The starting design is a 94-residue minibinder that lays its first and third helices against a mostly helical surface of argininosuccinate lyase from Sordariomycetes. The target sequence may represent a single domain of the enzyme.

Target sequence: MATSNANAPAEGGIDPLMHKYNASISYDKLLYKEDILGSIAFARANAKSGIISDDEFIEIERGLWEVLKEWDTDTFTIRPNDEDIHTANERRLGEIIGKAIAGKLHTGRSRNEQVVCDMRMWLRERIYEIDKQLVAFLRVIIARAESDM

Starting design: GPDAPRPGETPNQRELRIIKNTNAAISARLARIRARNAAFPNGTAPEDDPDAAADFFNNLDAYIDVLTARIRLVVAAIPFLPRVLRDKRRRGGQ

The binder's third helix runs along the target from Arg120 to Met149, covering nonpolar residues such as Ile127, Leu134 and Leu138, while its first helix lies alongside, over the target's Tyr128 and Ile142. Binder Lys20, Arg34, Arg70 and Lys88 form salt bridges with target Glu146, Glu125, Asp131 and Asp148, respectively. All structures here are models, and every effect on binding is computed from them, not measured. Each mutant is compared with the baseline, the best design up to that point.

The Asn42Ala/Lys88His mutant is predicted to strengthen binding and becomes the baseline. In the third helix, His88 gives up the lysine's salt bridge to target Asp148 but hydrogen-bonds to that residue's backbone. Position 42, in the first helix, only grazes target Arg44 before and after, while nearby binder Phe40 gains contacts with target Ala41 and Arg44. Either change could be responsible, and both are carried forward.

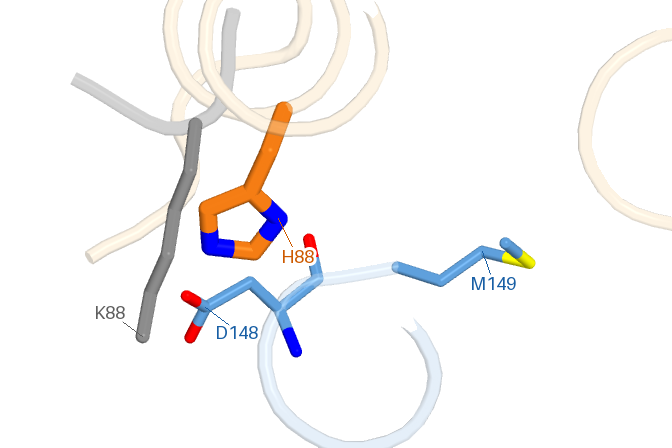
Lys88His beside target Asp148 and Met149, with the old side chain in gray, the new one in orange and target residues in blue. Dashes in these pictures mark polar contacts in a single prediction; the description keeps to bonds found in a majority of the models.

Phe57Tyr with Arg70Leu underperforms in silico. Phe57, in the second helix, rests against target Ala41, Phe42 and Cys117, whereas tyrosine leaves that patch to hydrogen-bond with target Arg120. In the third helix, Leu70 keeps most of the arginine's contacts but cannot pair with target Asp131. Both losses could matter, and the binder also shifts position.

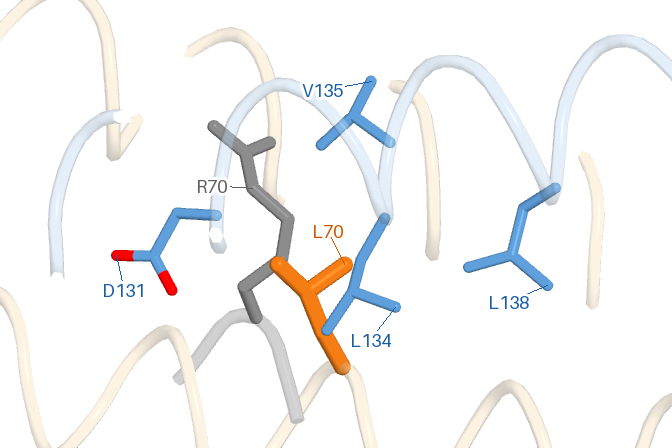
Arg70Leu with target Asp131, Leu134, Val135 and Leu138.

For Phe56Leu with Leu81Ile, predicted binding is weaker. The second helix's Phe56 covers target Gly38, Ala41 and Met121, and its backbone hydrogen-bonds to target Arg124; the smaller leucine makes no lasting contact. Ile81, in the third helix, keeps the leucine's contacts and adds target Ile141, so the missing ring is the likelier cause.

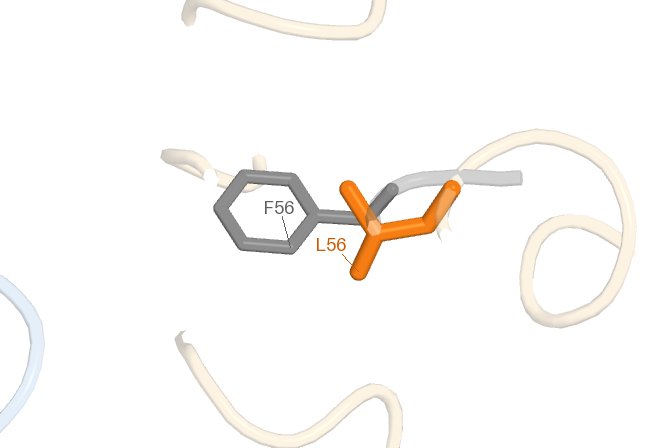
Phe56Leu, with the old binder laid onto the new pose and no target residue near enough to draw.

Combining Asn23Lys and His88Lys gives a predicted loss. In the first helix, Lys23 adds contact with target Ile142 but brings a positive charge close to target Arg139. Lys88 recovers the salt bridge to target Asp148 at the expense of the backbone hydrogen bond. Charge repulsion, the reversal at position 88, or both may be responsible.

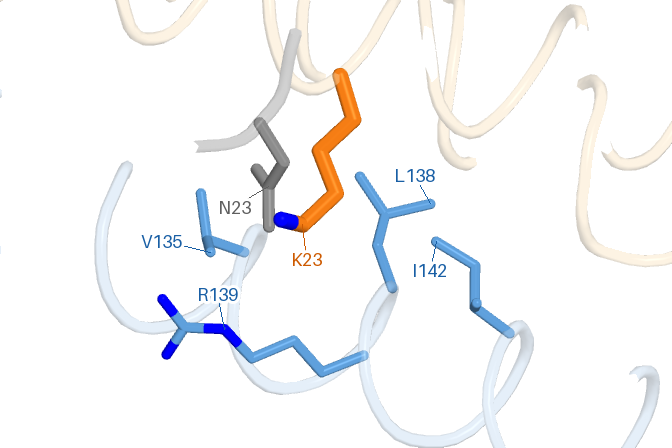
Asn23Lys with target Val135, Leu138, Arg139 and Ile142.

The Asn23Trp/Leu60Ile mutant is far inferior by the score. Trp23 leaves the asparagine's partner, target Leu138, for Val135, Arg139 and Ile142. Ile60, at the start of the third helix, keeps target Leu123 and Arg124 and adds Arg120. The bulky indole or the branched isoleucine may fit poorly, but the contacts do not explain so large a drop.

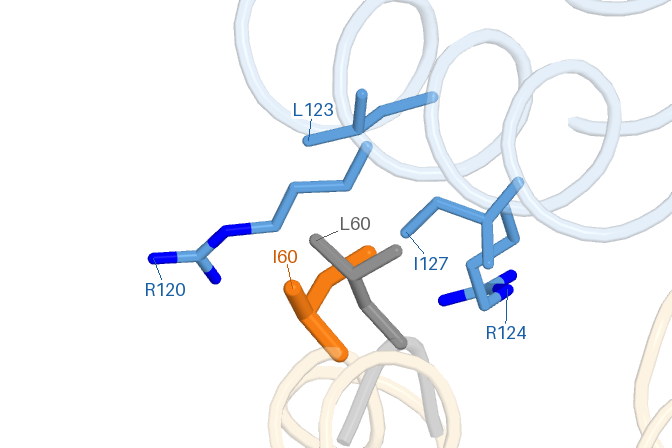
Leu60Ile with target Arg120, Leu123, Arg124 and Ile127.

Lys20Arg together with Leu60Asp is predicted to weaken binding. Arg20, in the first helix, preserves the lysine's contact with target Ile142 and its salt bridge to Glu146. Asp60 forms salt bridges with target Arg120 and Arg124 but loses Leu123. This suggests that nonpolar contact is worth more here than charge pairing, despite the flanking arginines.

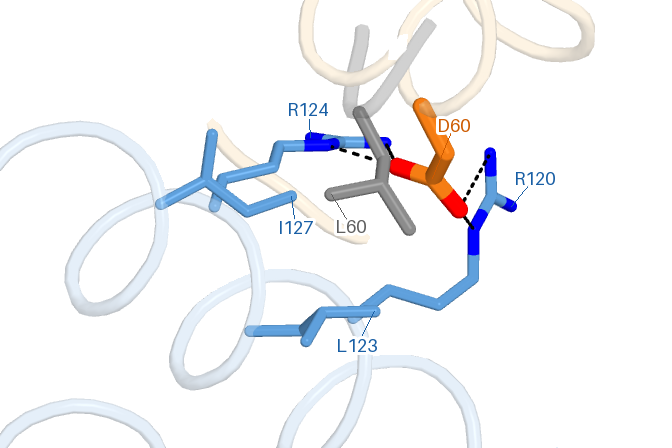
Leu60Asp with target Arg120, Leu123, Arg124 and Ile127.

With Gln13Glu and Ile78Pro, the design underperforms in silico. Glu13, in the first helix, loosens the glutamine's contact with target Met149, and Pro78 loses the isoleucine's contact with target Phe137. Proline also lacks the backbone NH that a helix needs, so it plausibly disturbs the third helix.

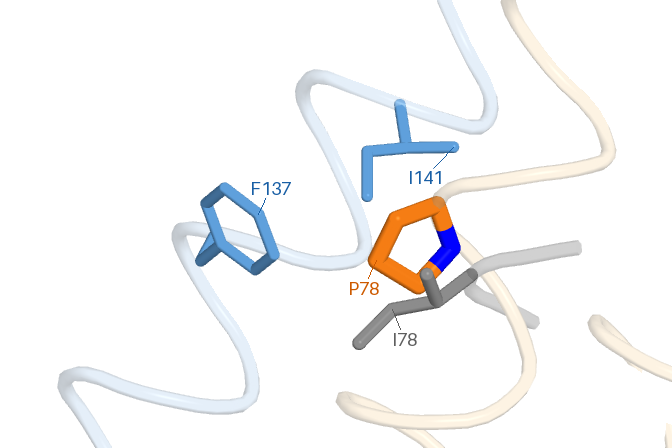
Ile78Pro with target Phe137 and Ile141.

Asn59Arg paired with Leu60Ile is inferior by the score. Asn59, in the loop before the third helix, hydrogen-bonds to target Arg124, and arginine replaces that bond with a close approach of like charges. Ile60 again adds target Arg120 to the leucine's contacts. Repulsion is a plausible cause, although isoleucine may contribute.

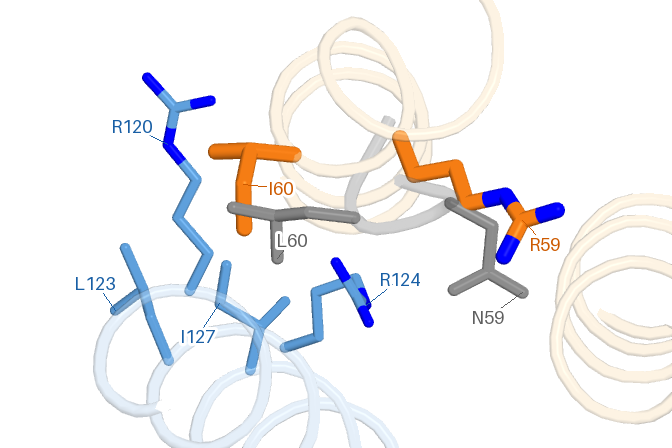
Asn59Arg and Leu60Ile with target Arg120, Leu123, Arg124 and Ile127.

Predicted binding is weaker for Phe57Trp with Val84Tyr. Trp57 keeps target Ala41 and Cys117 and gains Gly38 and Met121, but, like tyrosine, it loses Phe42. Late in the third helix, Tyr84 retains only target Ala145, dropping the valine's contacts with Asp148 and Met149. Either side chain may be too large for its site.

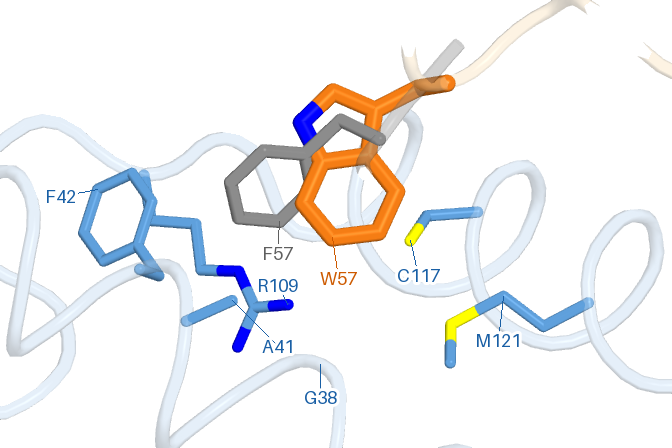
Phe57Trp with target Gly38, Ala41, Phe42, Cys117 and Met121.

Pro41Ala with Phe56Tyr outperforms in silico, and both changes enter the baseline. At the end of the first helix, binder Ala41 keeps the proline's backbone hydrogen bond to target Arg44. Tyr56 retains target Ala41, Met121 and the backbone bond to Arg124, while contact with target Gly38 passes to binder Phe57. Binder Asp55 gains a backbone bond to target Arg124, but binder Asn59 and Phe40 lose their hydrogen bonds to target Arg124 and Arg44, respectively. Removing proline may let this region settle better, though these exchanges offer no clear explanation.

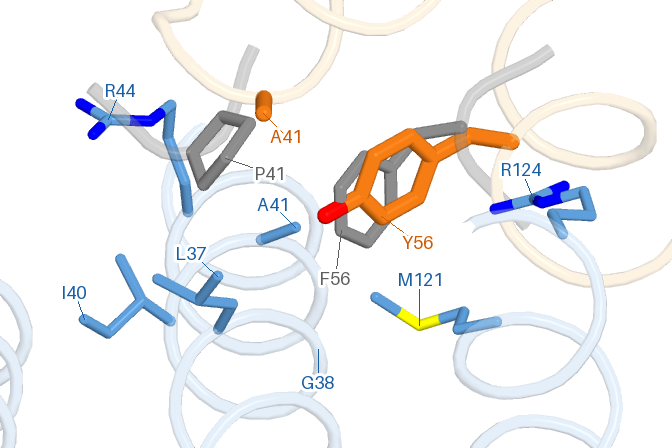
Pro41Ala and Phe56Tyr with target Gly38, Ala41, Arg44, Met121 and Arg124.

The Tyr56Phe/Arg83Tyr mutant is about level by the score, so the baseline stands. Phe56 makes the same contacts as tyrosine, suggesting that the ring matters more than the hydroxyl. In the third helix, Tyr83 trades a salt bridge with target Asp148 for broader contact with Arg144, Ala145, Asp148 and Met149.

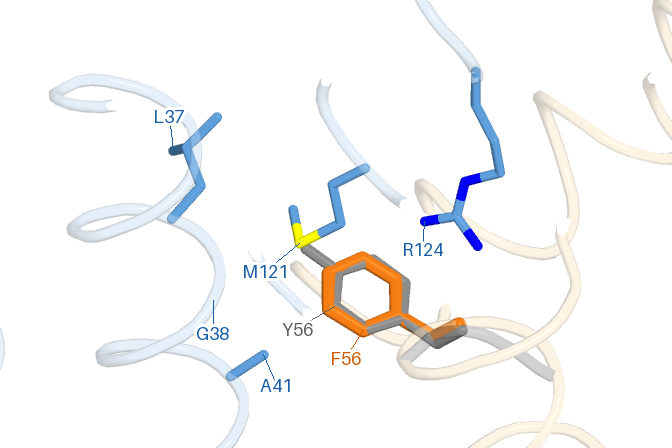
Tyr56Phe with target Leu37, Gly38, Ala41, Met121 and Arg124.

Phe80Met with Arg83Met leaves predicted binding essentially unchanged and is not retained. Met80, in the third helix, only brushes target Ala145 and Met149, which the phenylalanine covers, and Met83 loses hold of target Asp148 altogether. This end of the interface appears to contribute little through these two side chains.

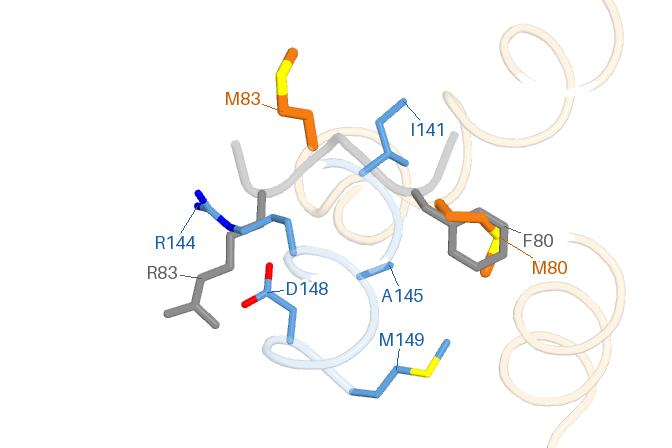
Phe80Met and Arg83Met with target Arg144, Ala145, Asp148 and Met149.

Leu16Ser combined with Arg70Asp produces a large predicted loss. Leu16, in the first helix, lies against target Ile142, Ala145, Glu146 and Met149, whereas the small, polar serine scarcely reaches Met149. Asp70 abandons the arginine's nonpolar contacts and puts a negative charge beside target Asp131. Lost burial and repulsion probably add together, but their shares are unknown.

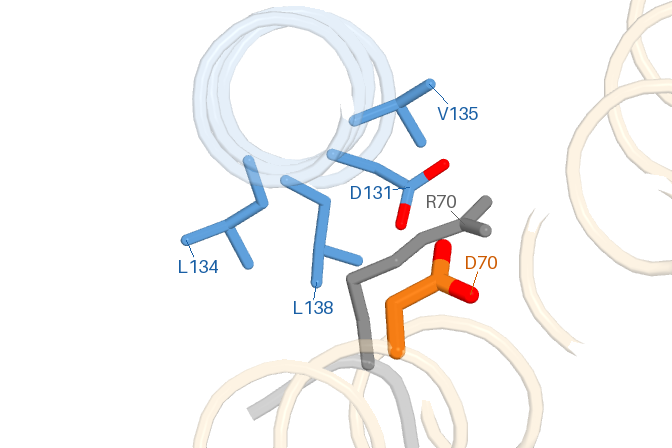
Arg70Asp with target Asp131, Leu134, Val135 and Leu138.

Leu73Arg and Leu81Tyr together perform much like the baseline in silico and are not adopted. In the third helix, Arg73 keeps little of the leucine's contact with target Leu138. Tyr81 moves from target Ile141 to Arg144 and Ala145 and hydrogen-bonds to Asp148. The effects may cancel, or both may be small.

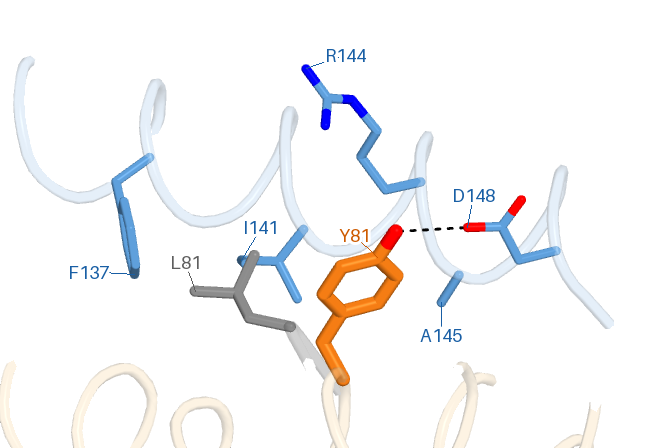
Leu81Tyr with target Ile141, Arg144, Ala145 and Asp148.

The Arg34His/Arg70Tyr mutant is predicted to weaken binding. His34, in the first helix, stays against target Tyr128 but loses the salt bridge to Glu125. Tyr70 touches the same target residues as arginine yet cannot form the salt bridge to Asp131. Because the other contacts of both positions survive, the missing charge pairs are the likely cause.

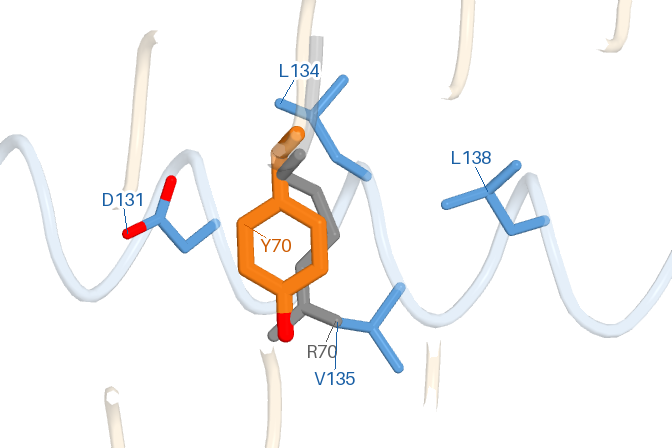
Arg70Tyr with target Asp131, Leu134, Val135 and Leu138.

Gln13Glu with Leu73Phe brings no clear predicted gain or loss, and the baseline is kept. Glu13 sits closer to target Met149 than the glutamine now does, and Phe73 meets target Leu138 as leucine did. Position 73 seems to have room for varied side chains.

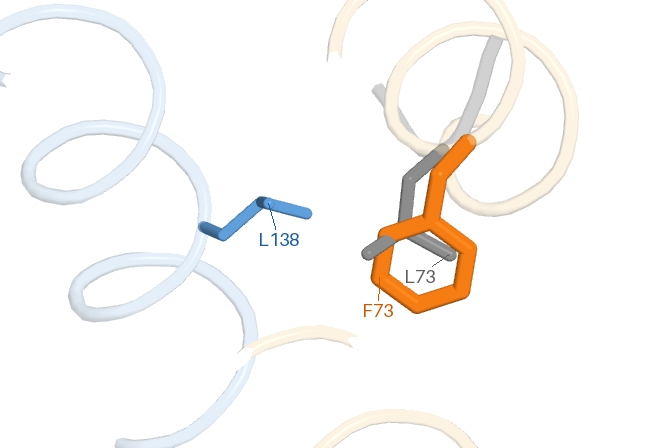
Leu73Phe with target Leu138.

For Gln13Glu with Thr22Gln, predicted binding is again about the same, and neither change is kept. Glu13 once more rests on target Met149, while position 22, in the first helix, has no persistent target contact with either side chain. The apparent tolerance of Glu13 points to Pro78 as the source of the earlier loss.

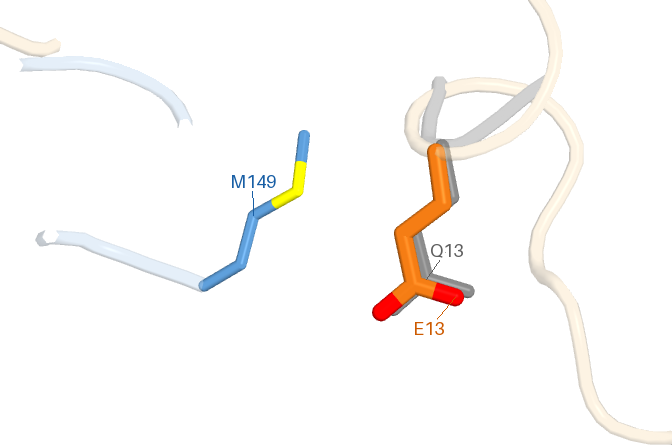
Gln13Glu with target Met149.

The best design overall carries Pro41Ala, Asn42Ala, Phe56Tyr and Lys88His. It is far superior to the starting design by the score, and its interface is predicted with confidence.

Final design: GPDAPRPGETPNQRELRIIKNTNAAISARLARIRARNAAFAAGTAPEDDPDAAADYFNNLDAYIDVLTARIRLVVAAIPFLPRVLRDHRRRGGQ

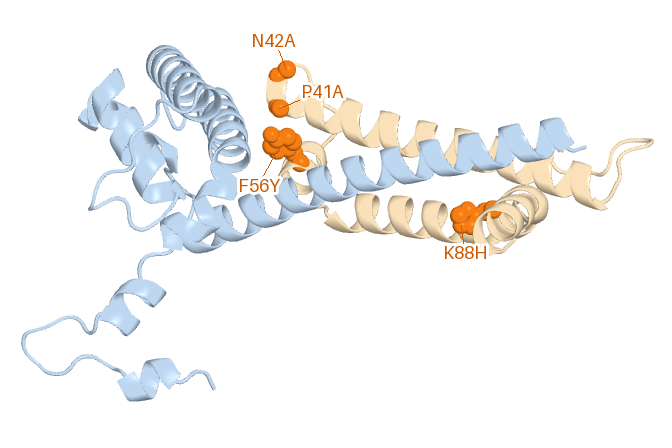
The whole final complex, with the target in pale blue, the binder in pale orange and side chains that differ from the start as orange spheres.

Although paired changes leave individual effects uncertain, the predictions favor a binder that combines close nonpolar fit with well-placed positive charges. The best design uses Leu16 against target Ile142 and Met149, Leu60 against target Leu123 and Arg124, and Leu67, Val74 and Ala77 along the target's hydrophobic stretch from Ile127 to Ile141. The patch around target Ala41, Phe42 and Met121 appears to want phenylalanine or tyrosine at binder position 56 and phenylalanine at 57. Arginine is favored at binder position 70, opposite target Asp131, as all three replacements occur in poorer mutants; binder Arg34 and Lys20 likewise pair with target Glu125 and Glu146. Alanines at binder positions 41 and 42 and histidine at 88 accompany the gains, while positions 13, 22, 73, 80, 81 and 83 appear tolerant.

The predictions disfavor like charges facing target Arg124, Asp131 or Arg139, proline within the third helix, and larger side chains at binder positions 23 and 57. They also argue against serine at binder position 16 and aspartate at 60, even where the aspartate brings new salt bridges.